# A minibinder against a peptidase C39-like domain

The starting design was a 63-residue minibinder that laid its third strand alongside a target strand, with its helix covering the adjoining side chains. The target was a peptidase C39-like domain-containing protein from Candidatus Yanofskybacteria.

Target sequence, possibly a single domain: MIKDIVLTIPLVDQFKEIKDKKWKNKSCAICSAKMLINFGNKNQAEIEIGQLLSEAIKMGGCLENIGWKHKTITDLAKKYGVKLSFIKKFPKTVQEKSRWLKKLEKSIVSGKPVAVSVYYKLSKKNGGHMVVINGIRQKDKIVIGYHIQDPDNRFNGNNYYLSKDKFLLGWRGGMIYFSN

Starting binder: MERITVDNDPDGNLVVTVTSRDPKGRERVVRGTLPVDPRDPERNRRRIEAFIAELLRIIAPPR

Computed backbone of the complex, before any changes:
């Protein structure tokens, strides 16, 4: 029996919403951060993406030739009263991979989205990218895939489905998730 | 207050949408899809009830 559970989260489209041409192609992590911060910030109006980007730049959060630091995103969320944590390393064992995937999946079924670091278009030939997992598909209580909000909406990034096997081909081991 | 809608998709799957509005007017929505067997209505009823309860737990704010 296959069932889907999807948290409805407004997509932050980096190519539509980032106006600064210098940052438009570099802002997937900041767009992902906005999706999490807006989700977690129950007491404030919607956060303007240009302001969020400017704050992240002032924090020195973007490393040349690497991208945005996970710590910058969690520090940025803290400014808005949202507590996020991160893991930034590749799992070294099958047990570590399993534990981290279980943490991600448990967050979704607890009603909380998770940002994940992937290779762009799931290919190790490409640089890094960040997307938000907002749902799961289960077959007989086993998670078989994820629903994704991808800030690169030029390729239908709004709430698309990705099988767990395909996700694992491009996952870089990092994630940003809501703290308890 | 939670609002629950129950529909079917073109393939006959149950589509449940749970909407919760907090006192400050912020809205949260969770959507679930569940297959049903038209030949076993009592099992479907139990599955639907369990699924609605699951989605309500997912959308509930943490204490």
């Amino acid at each position: 029996m296959i069932k889907d559970i999807v948290l409805t989260i407004p997509l932050v489209d980096q190519f539509k919403e980032i106006k600064d041409k210098k940052w438009k192609n570099k802002s997937c992590a900041i767009c992902s951060a906005k999706m999490l911060i807006n989700f977690g910030n129950k007491n404030q109006a919607e956060i303007e993406i240009g302001q969020l980007l400017s704050e992240a730049i002032k924090m020195g959060g973007c490393l040349e030739n690497i991208g945005w630091k996970h710590k910058t995103i969690t520090d940025l969320a803290k400014k808005y009263g949202v507590k996020l944590s991160f893991i930034k390393k590749f799992p070294k064992t099958v047990q570590e991979k399993s534990r981290w995937l279980k943490k991600l999946e448990k967050s979704i079924v607890s009603g909380k989205p998770v940002a994940v670091s992937v290779y762009y278009k799931l290919s190790k030939k490409n640089g890094g990218h960040m997307v938000v997992i907002n749902g799961i598909r289960q077959k007989d209580k086993i998670v078989i895939g994820y629903h994704i909000q991808d800030p690169d909406n030029r390729f239908n990034g709004n709430n698309y489905y990705l099988s767990k096997d395909k996700f694992l081909l491009g996952w870089r081991g990092g994630m940003i998730y809501f703290s308890n | 207050m939670e609002r629950i809608t129950v529909d079917n998709d073109p393939d006959g799957n149950l589509v449940v949408t749970v909407t919760s509005r907090d006192p400050k007017g912020r809205e949260r929505v969770v959507r679930g899809t569940l297959p049903v067997d038209p030949r076993d209505p009592e099992r479907n009823r139990r599955r639907i009830e369990a699924f609605i309860a699951e989605l309500l737990r997912i959308i509930a704010p943490p204490r």

Binder residues Val29, Arg31 and Thr33 paired through backbone hydrogen bonds with target Thr8, Val6 and Asp4. All structures and outcomes here were computed, and none was tested experimentally. Each mutant was made from the baseline, meaning the best binder so far, and compared with it.

## The paired strand and the helix face

The first mutant was V29P+L34M+F51P+I58L. Val29 had paired with target Thr8, while the other three covered target Met1, Lys3, Ile5 and Val109. Predicted binding was reduced, and no reliable pose emerged. Proline lacks a backbone NH and may have disrupted both strand and helix, though no substitution could be blamed individually.

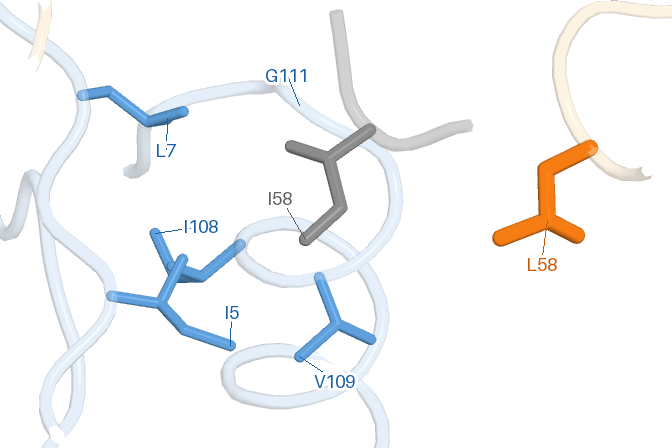
I58L overlaid on the baseline pose near target Ile5 and Val109, with the old side chain gray, the new one orange and target residues blue. Only one of the repeated predictions is pictured each time, with dashes for its possible hydrogen bonds; a bond that most other predictions lack is treated as absent in the text.

V29H changed only the valine that paired with and rested against target Thr8. This mutant underperformed in silico. Histidine kept both contacts, although binder Arg26 lost its packing against target Phe39. The local contacts did not explain the decline.

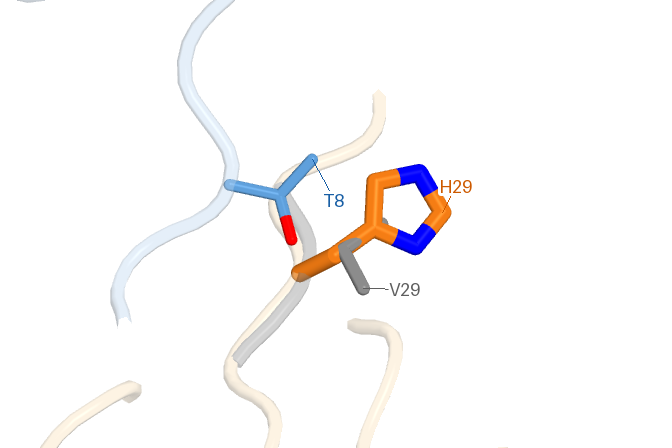
V29H beside target Thr8.

D22Y+F51L+I58E altered an aspartate that grazed target Lys42 and two helix residues lying against target Ile5. Predicted affinity fell sharply, and the binder could not be placed with confidence. A charge at position 58, facing a hydrophobic patch, was one plausible cause.

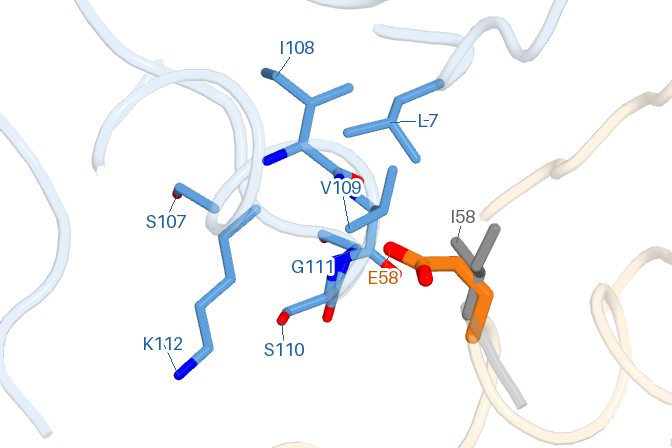
I58E overlaid on the baseline pose near target Leu7 and Val109.

F51Y added a hydroxyl to the ring that lay against target Lys3 and Ile5. The modelled interaction became much weaker, with no dependable pose. The site may have had neither room nor a hydrogen-bond partner for that hydroxyl.

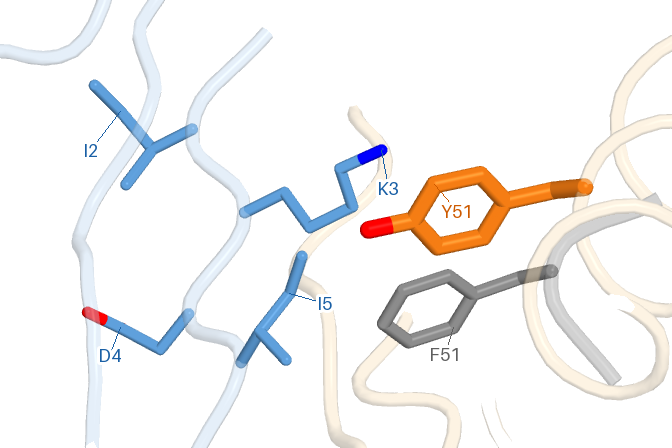
F51Y beside target Lys3 and Ile5.

## The end of a target helix

R26K replaced an arginine that hydrogen-bonded to the backbone of target Asn38, Phe39 and Asn41 and leaned on target Phe39 and Lys42. Predicted binding improved, and this mutant became the baseline. Lysine kept the bonds to Asn38 and Asn41. Binder Lys24 left target Asn43, and binder Arg28 no longer sat near target Lys42, so reduced repulsion between positive charges may have helped.

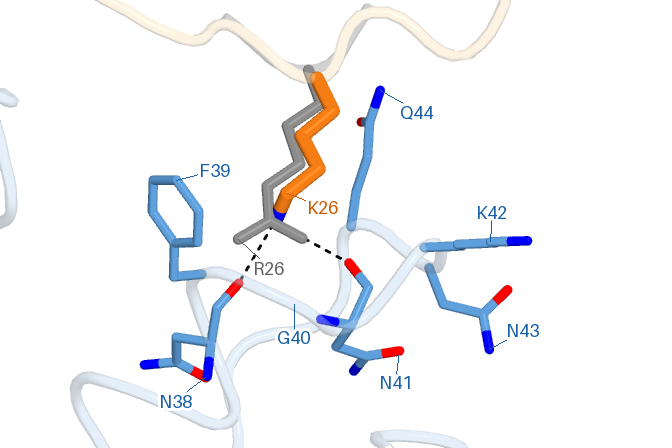
R26K near target Asn38, Phe39 and Asn41.

## Along the target's N-terminal strand

T33V exchanged a hydroxyl for a methyl group where the baseline bonded to target Asp4 through both backbone and side chain. Predicted affinity dropped steeply, leaving the pose uncertain. Because the two residues have nearly the same shape, the hydroxyl probably mattered, although its bond did not appear in every baseline.

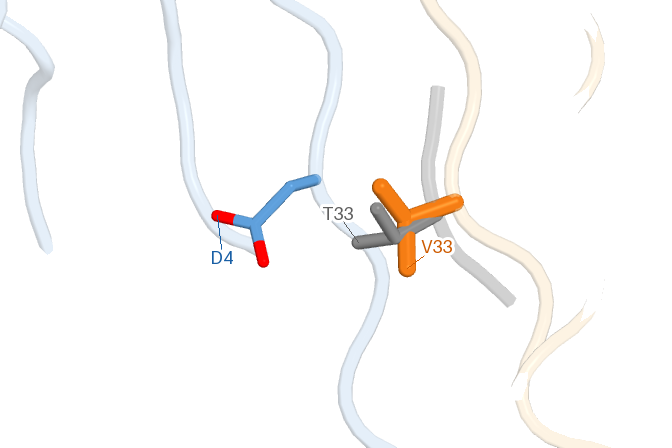
T33V overlaid on the baseline pose beside target Asp4.

V29L+T33N+E54A changed the strand partners of target Thr8 and Asp4, along with the glutamate that formed a salt bridge to target Lys3. The mutant underperformed badly in silico and had no trustworthy pose. Losing the bridge and two strand-favoring, beta-branched residues could each have contributed.

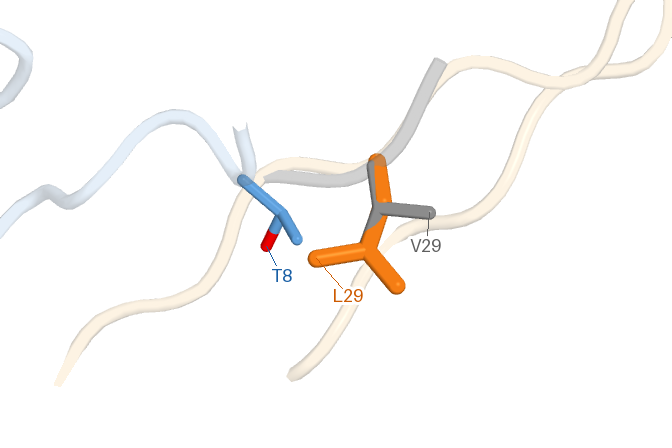
V29L overlaid on the baseline pose beside target Thr8.

L34W enlarged a leucine nestled against target Met1 and Lys3. The modelled interaction weakened. Tryptophan touched the same two residues, suggesting that its bulk was awkward to accommodate and earned no new partner.

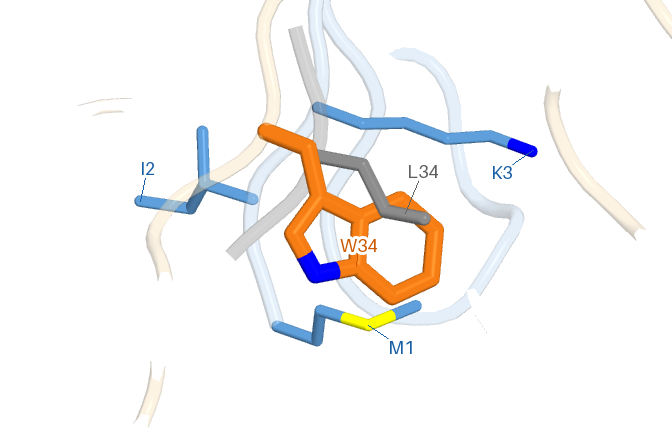
L34W near target Met1 and Lys3.

L34I gave that same leucine, against target Met1 and Lys3, a different branching pattern. Predicted affinity rose, and isoleucine was carried forward. It kept only the packing against Lys3, and binder Pro35 lost contact with target Ile2. The gain may therefore have come from isoleucine's preference for strands, since the contacts did not account for it.

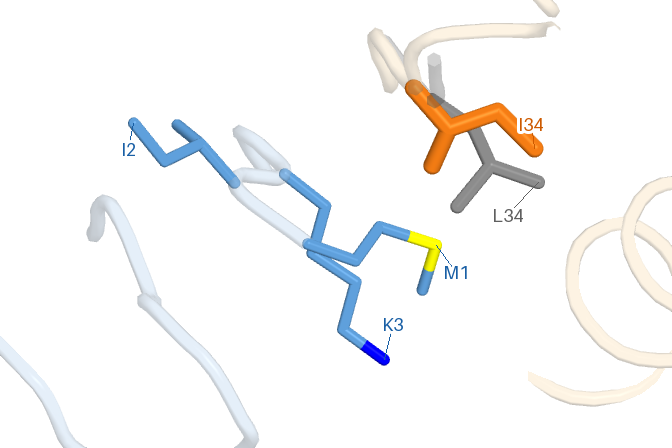
L34I near target Met1, Ile2 and Lys3.

R31N+T33L+I58L replaced the strand partners of target Val6 and Asp4, plus the isoleucine covering target Ile5 and Val109. Predicted binding was greatly reduced, with no well-defined pose. Removing the Thr33 hydroxyl was a likely contributor, given T33V, but the other substitutions may also have cost something.

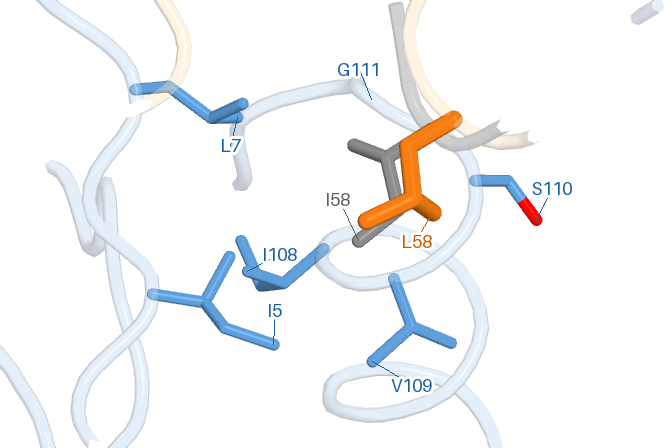
I58L overlaid on the baseline pose near target Ile5, Leu7 and Val109.

## The rim and the central strand

P62A changed a proline near the binder's C-terminus that had no consistent target contact. Predicted binding was essentially unchanged, so the baseline stood. Alanine only brushed target Lys42, presumably too lightly to matter.

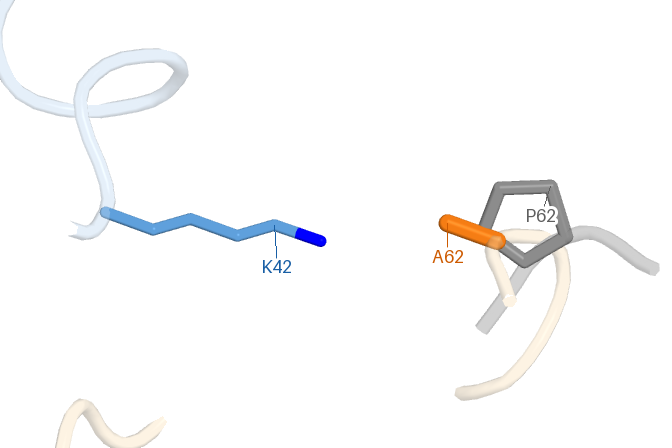
P62A near target Lys42.

I34D put a carboxylate where isoleucine had rested against target Lys3. The modelled interaction got far weaker. Aspartate scarcely reached target Met1, Ile2 and Lys3, and binder Phe51 lost its packing against target Ile5. Despite the nearby lysine, this position apparently needed a hydrophobic side chain more than an opposite charge.

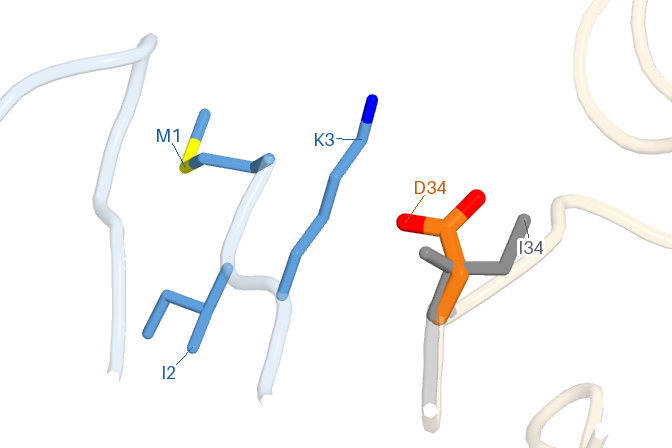
I34D near target Met1, Ile2 and Lys3.

In K24H+P35E+P61R+P62A, only Pro35 had held a steady contact, with target Met1. The mutant outperformed the baseline in silico and replaced it. Glu35 packed against target Ile2 and hydrogen-bonded to its backbone, extending the strand pairing, plausibly because it supplied the NH that proline lacks. Binder Ile34 also picked up target Met1.

Elsewhere, His24 reached target Lys42 and Gln44, Arg61 bonded to the backbone of target Val109 and leaned on target Ser110, and Ala62 met target Gly111. No substitution could take sole credit, though P62A alone had been neutral.

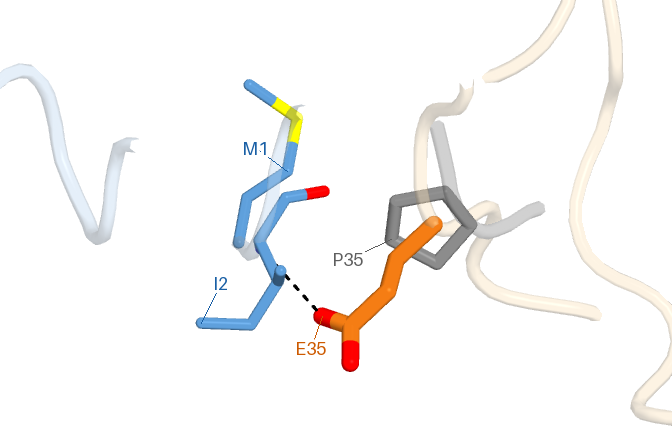
P35E beside target Met1 and Ile2.

E35R+R47K+F51V+R61M altered the respective partners of target Ile2, of Met1, of Lys3 and Ile5, and of Val109 and Ser110. Predicted affinity fell a long way, and the binder's placement was unreliable. Shrinking Phe51 may have left a cavity, and methionine could not donate the side-chain hydrogen bond that Arg61 had.

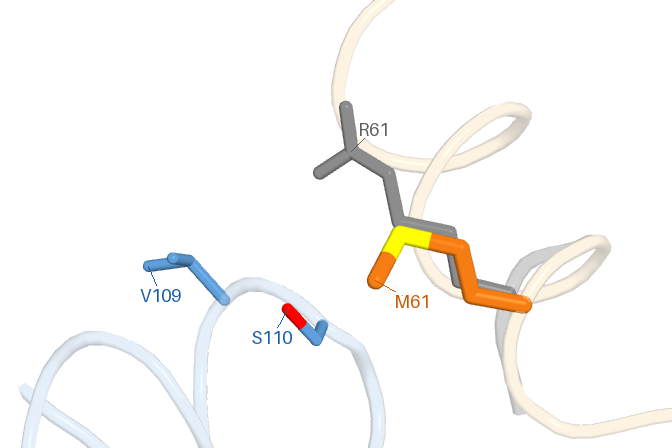
R61M overlaid on the baseline pose near target Val109 and Ser110.

R28Y+I34L+R47E followed. Arg28 had packed against target Phe39 and bonded to its backbone, Ile34 had touched target Met1 and Lys3, and Arg47 had touched target Met1. The modelled interaction grew stronger, and all three substitutions were kept.

Tyr28 lay against target Phe39, Glu47 still met target Met1, and Leu34 made only glancing contact. Binder Lys26 gained a bond to the backbone of target Phe39, binder Arg43 reached target Met1, and Ala62 bonded through its backbone to target Lys112, while His24 left target Lys42. Shedding positive charge against this lysine-rich target may have helped, but the contributions could not be separated.

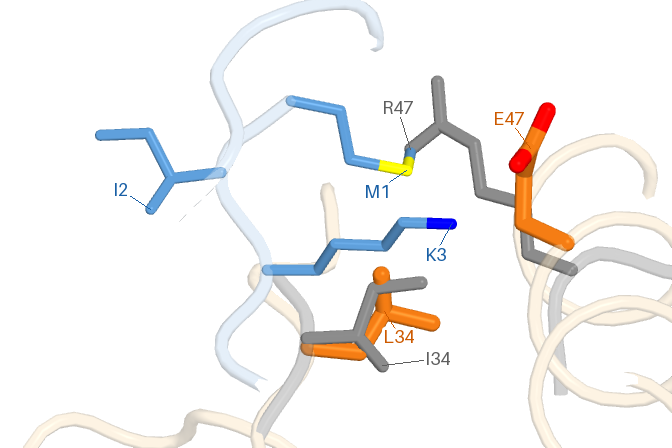
I34L and R47E near target Met1, Ile2 and Lys3.

T33K+I58K+A62E placed charges on the strand partner of target Asp4, the residue covering target Ile5 and Val109, and the alanine beside target Gly111 and Lys112. Predicted binding was much reduced, and no convincing pose was found. Burying a lysine at position 58 and losing Thr33 were both plausible costs.

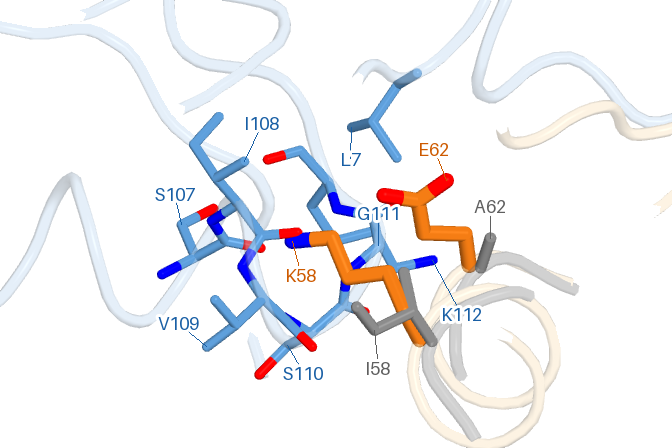
I58K and A62E overlaid on the baseline pose near target Val109, Gly111 and Lys112.

R31K changed a residue whose backbone paired with target Val6. Predicted affinity stayed about level, and the baseline kept arginine. Lysine preserved the pairing, suggesting that either long, basic side chain could support this backbone contact.

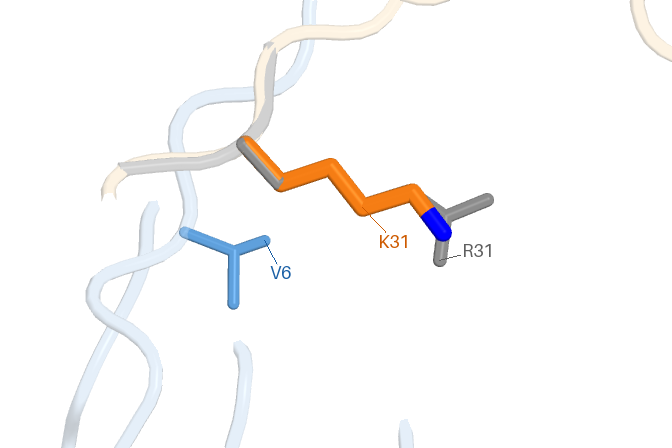
R31K beside target Val6.

## What the target wants from a binder

The best design came from the R28Y+I34L+R47E mutant and far outperformed the start in silico. Overall it carried K24H+R26K+R28Y+P35E+R47E+P61R+P62A, with position 34 back to leucine, and its interface was predicted with confidence.

Final binder: MERITVDNDPDGNLVVTVTSRDPHGKEYVVRGTLEVDPRDPERNRREIEAFIAELLRIIARAR

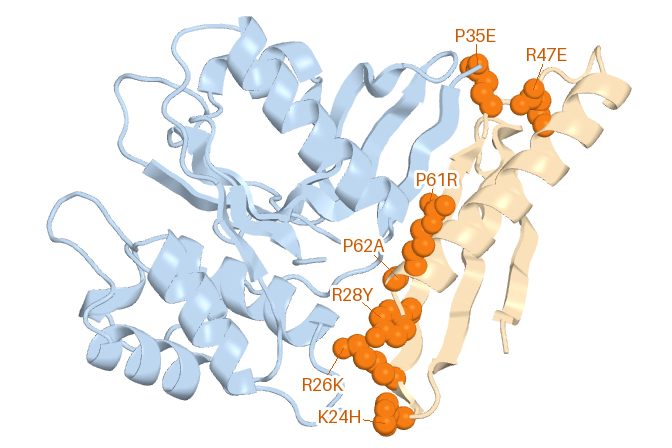
The final complex, with the target pale blue, the binder pale orange and side chains that differ from the start as orange spheres.

The predictions favored a binder strand whose positions 29, 31, 33 and 35 paired with target Thr8, Val6, Asp4 and Ile2. They preferred valine at 29, threonine at 33 and a medium-sized aliphatic residue at 34, accepted arginine or lysine at 31, and had glutamate at 35 in the best designs. On the helix, they favored hydrophobic Phe51, Leu55 and Ile58 over target Ile5, with Glu54 bridging to target Lys3, although of these only Phe51 was varied alone.

At the rim, the predictions favored Lys26 bonding to the end of the target helix. Tyr28 against target Phe39, Glu47 by target Met1, and Arg61 and Ala62 along target Val109 to Lys112 were supported only in combinations. The clearest things to avoid were tyrosine at 51, valine at 33, histidine at 29, and a bulky or acidic residue at 34. Combined substitutions also argued, less directly, against a charge at 58 and proline within the paired strand or the helix face.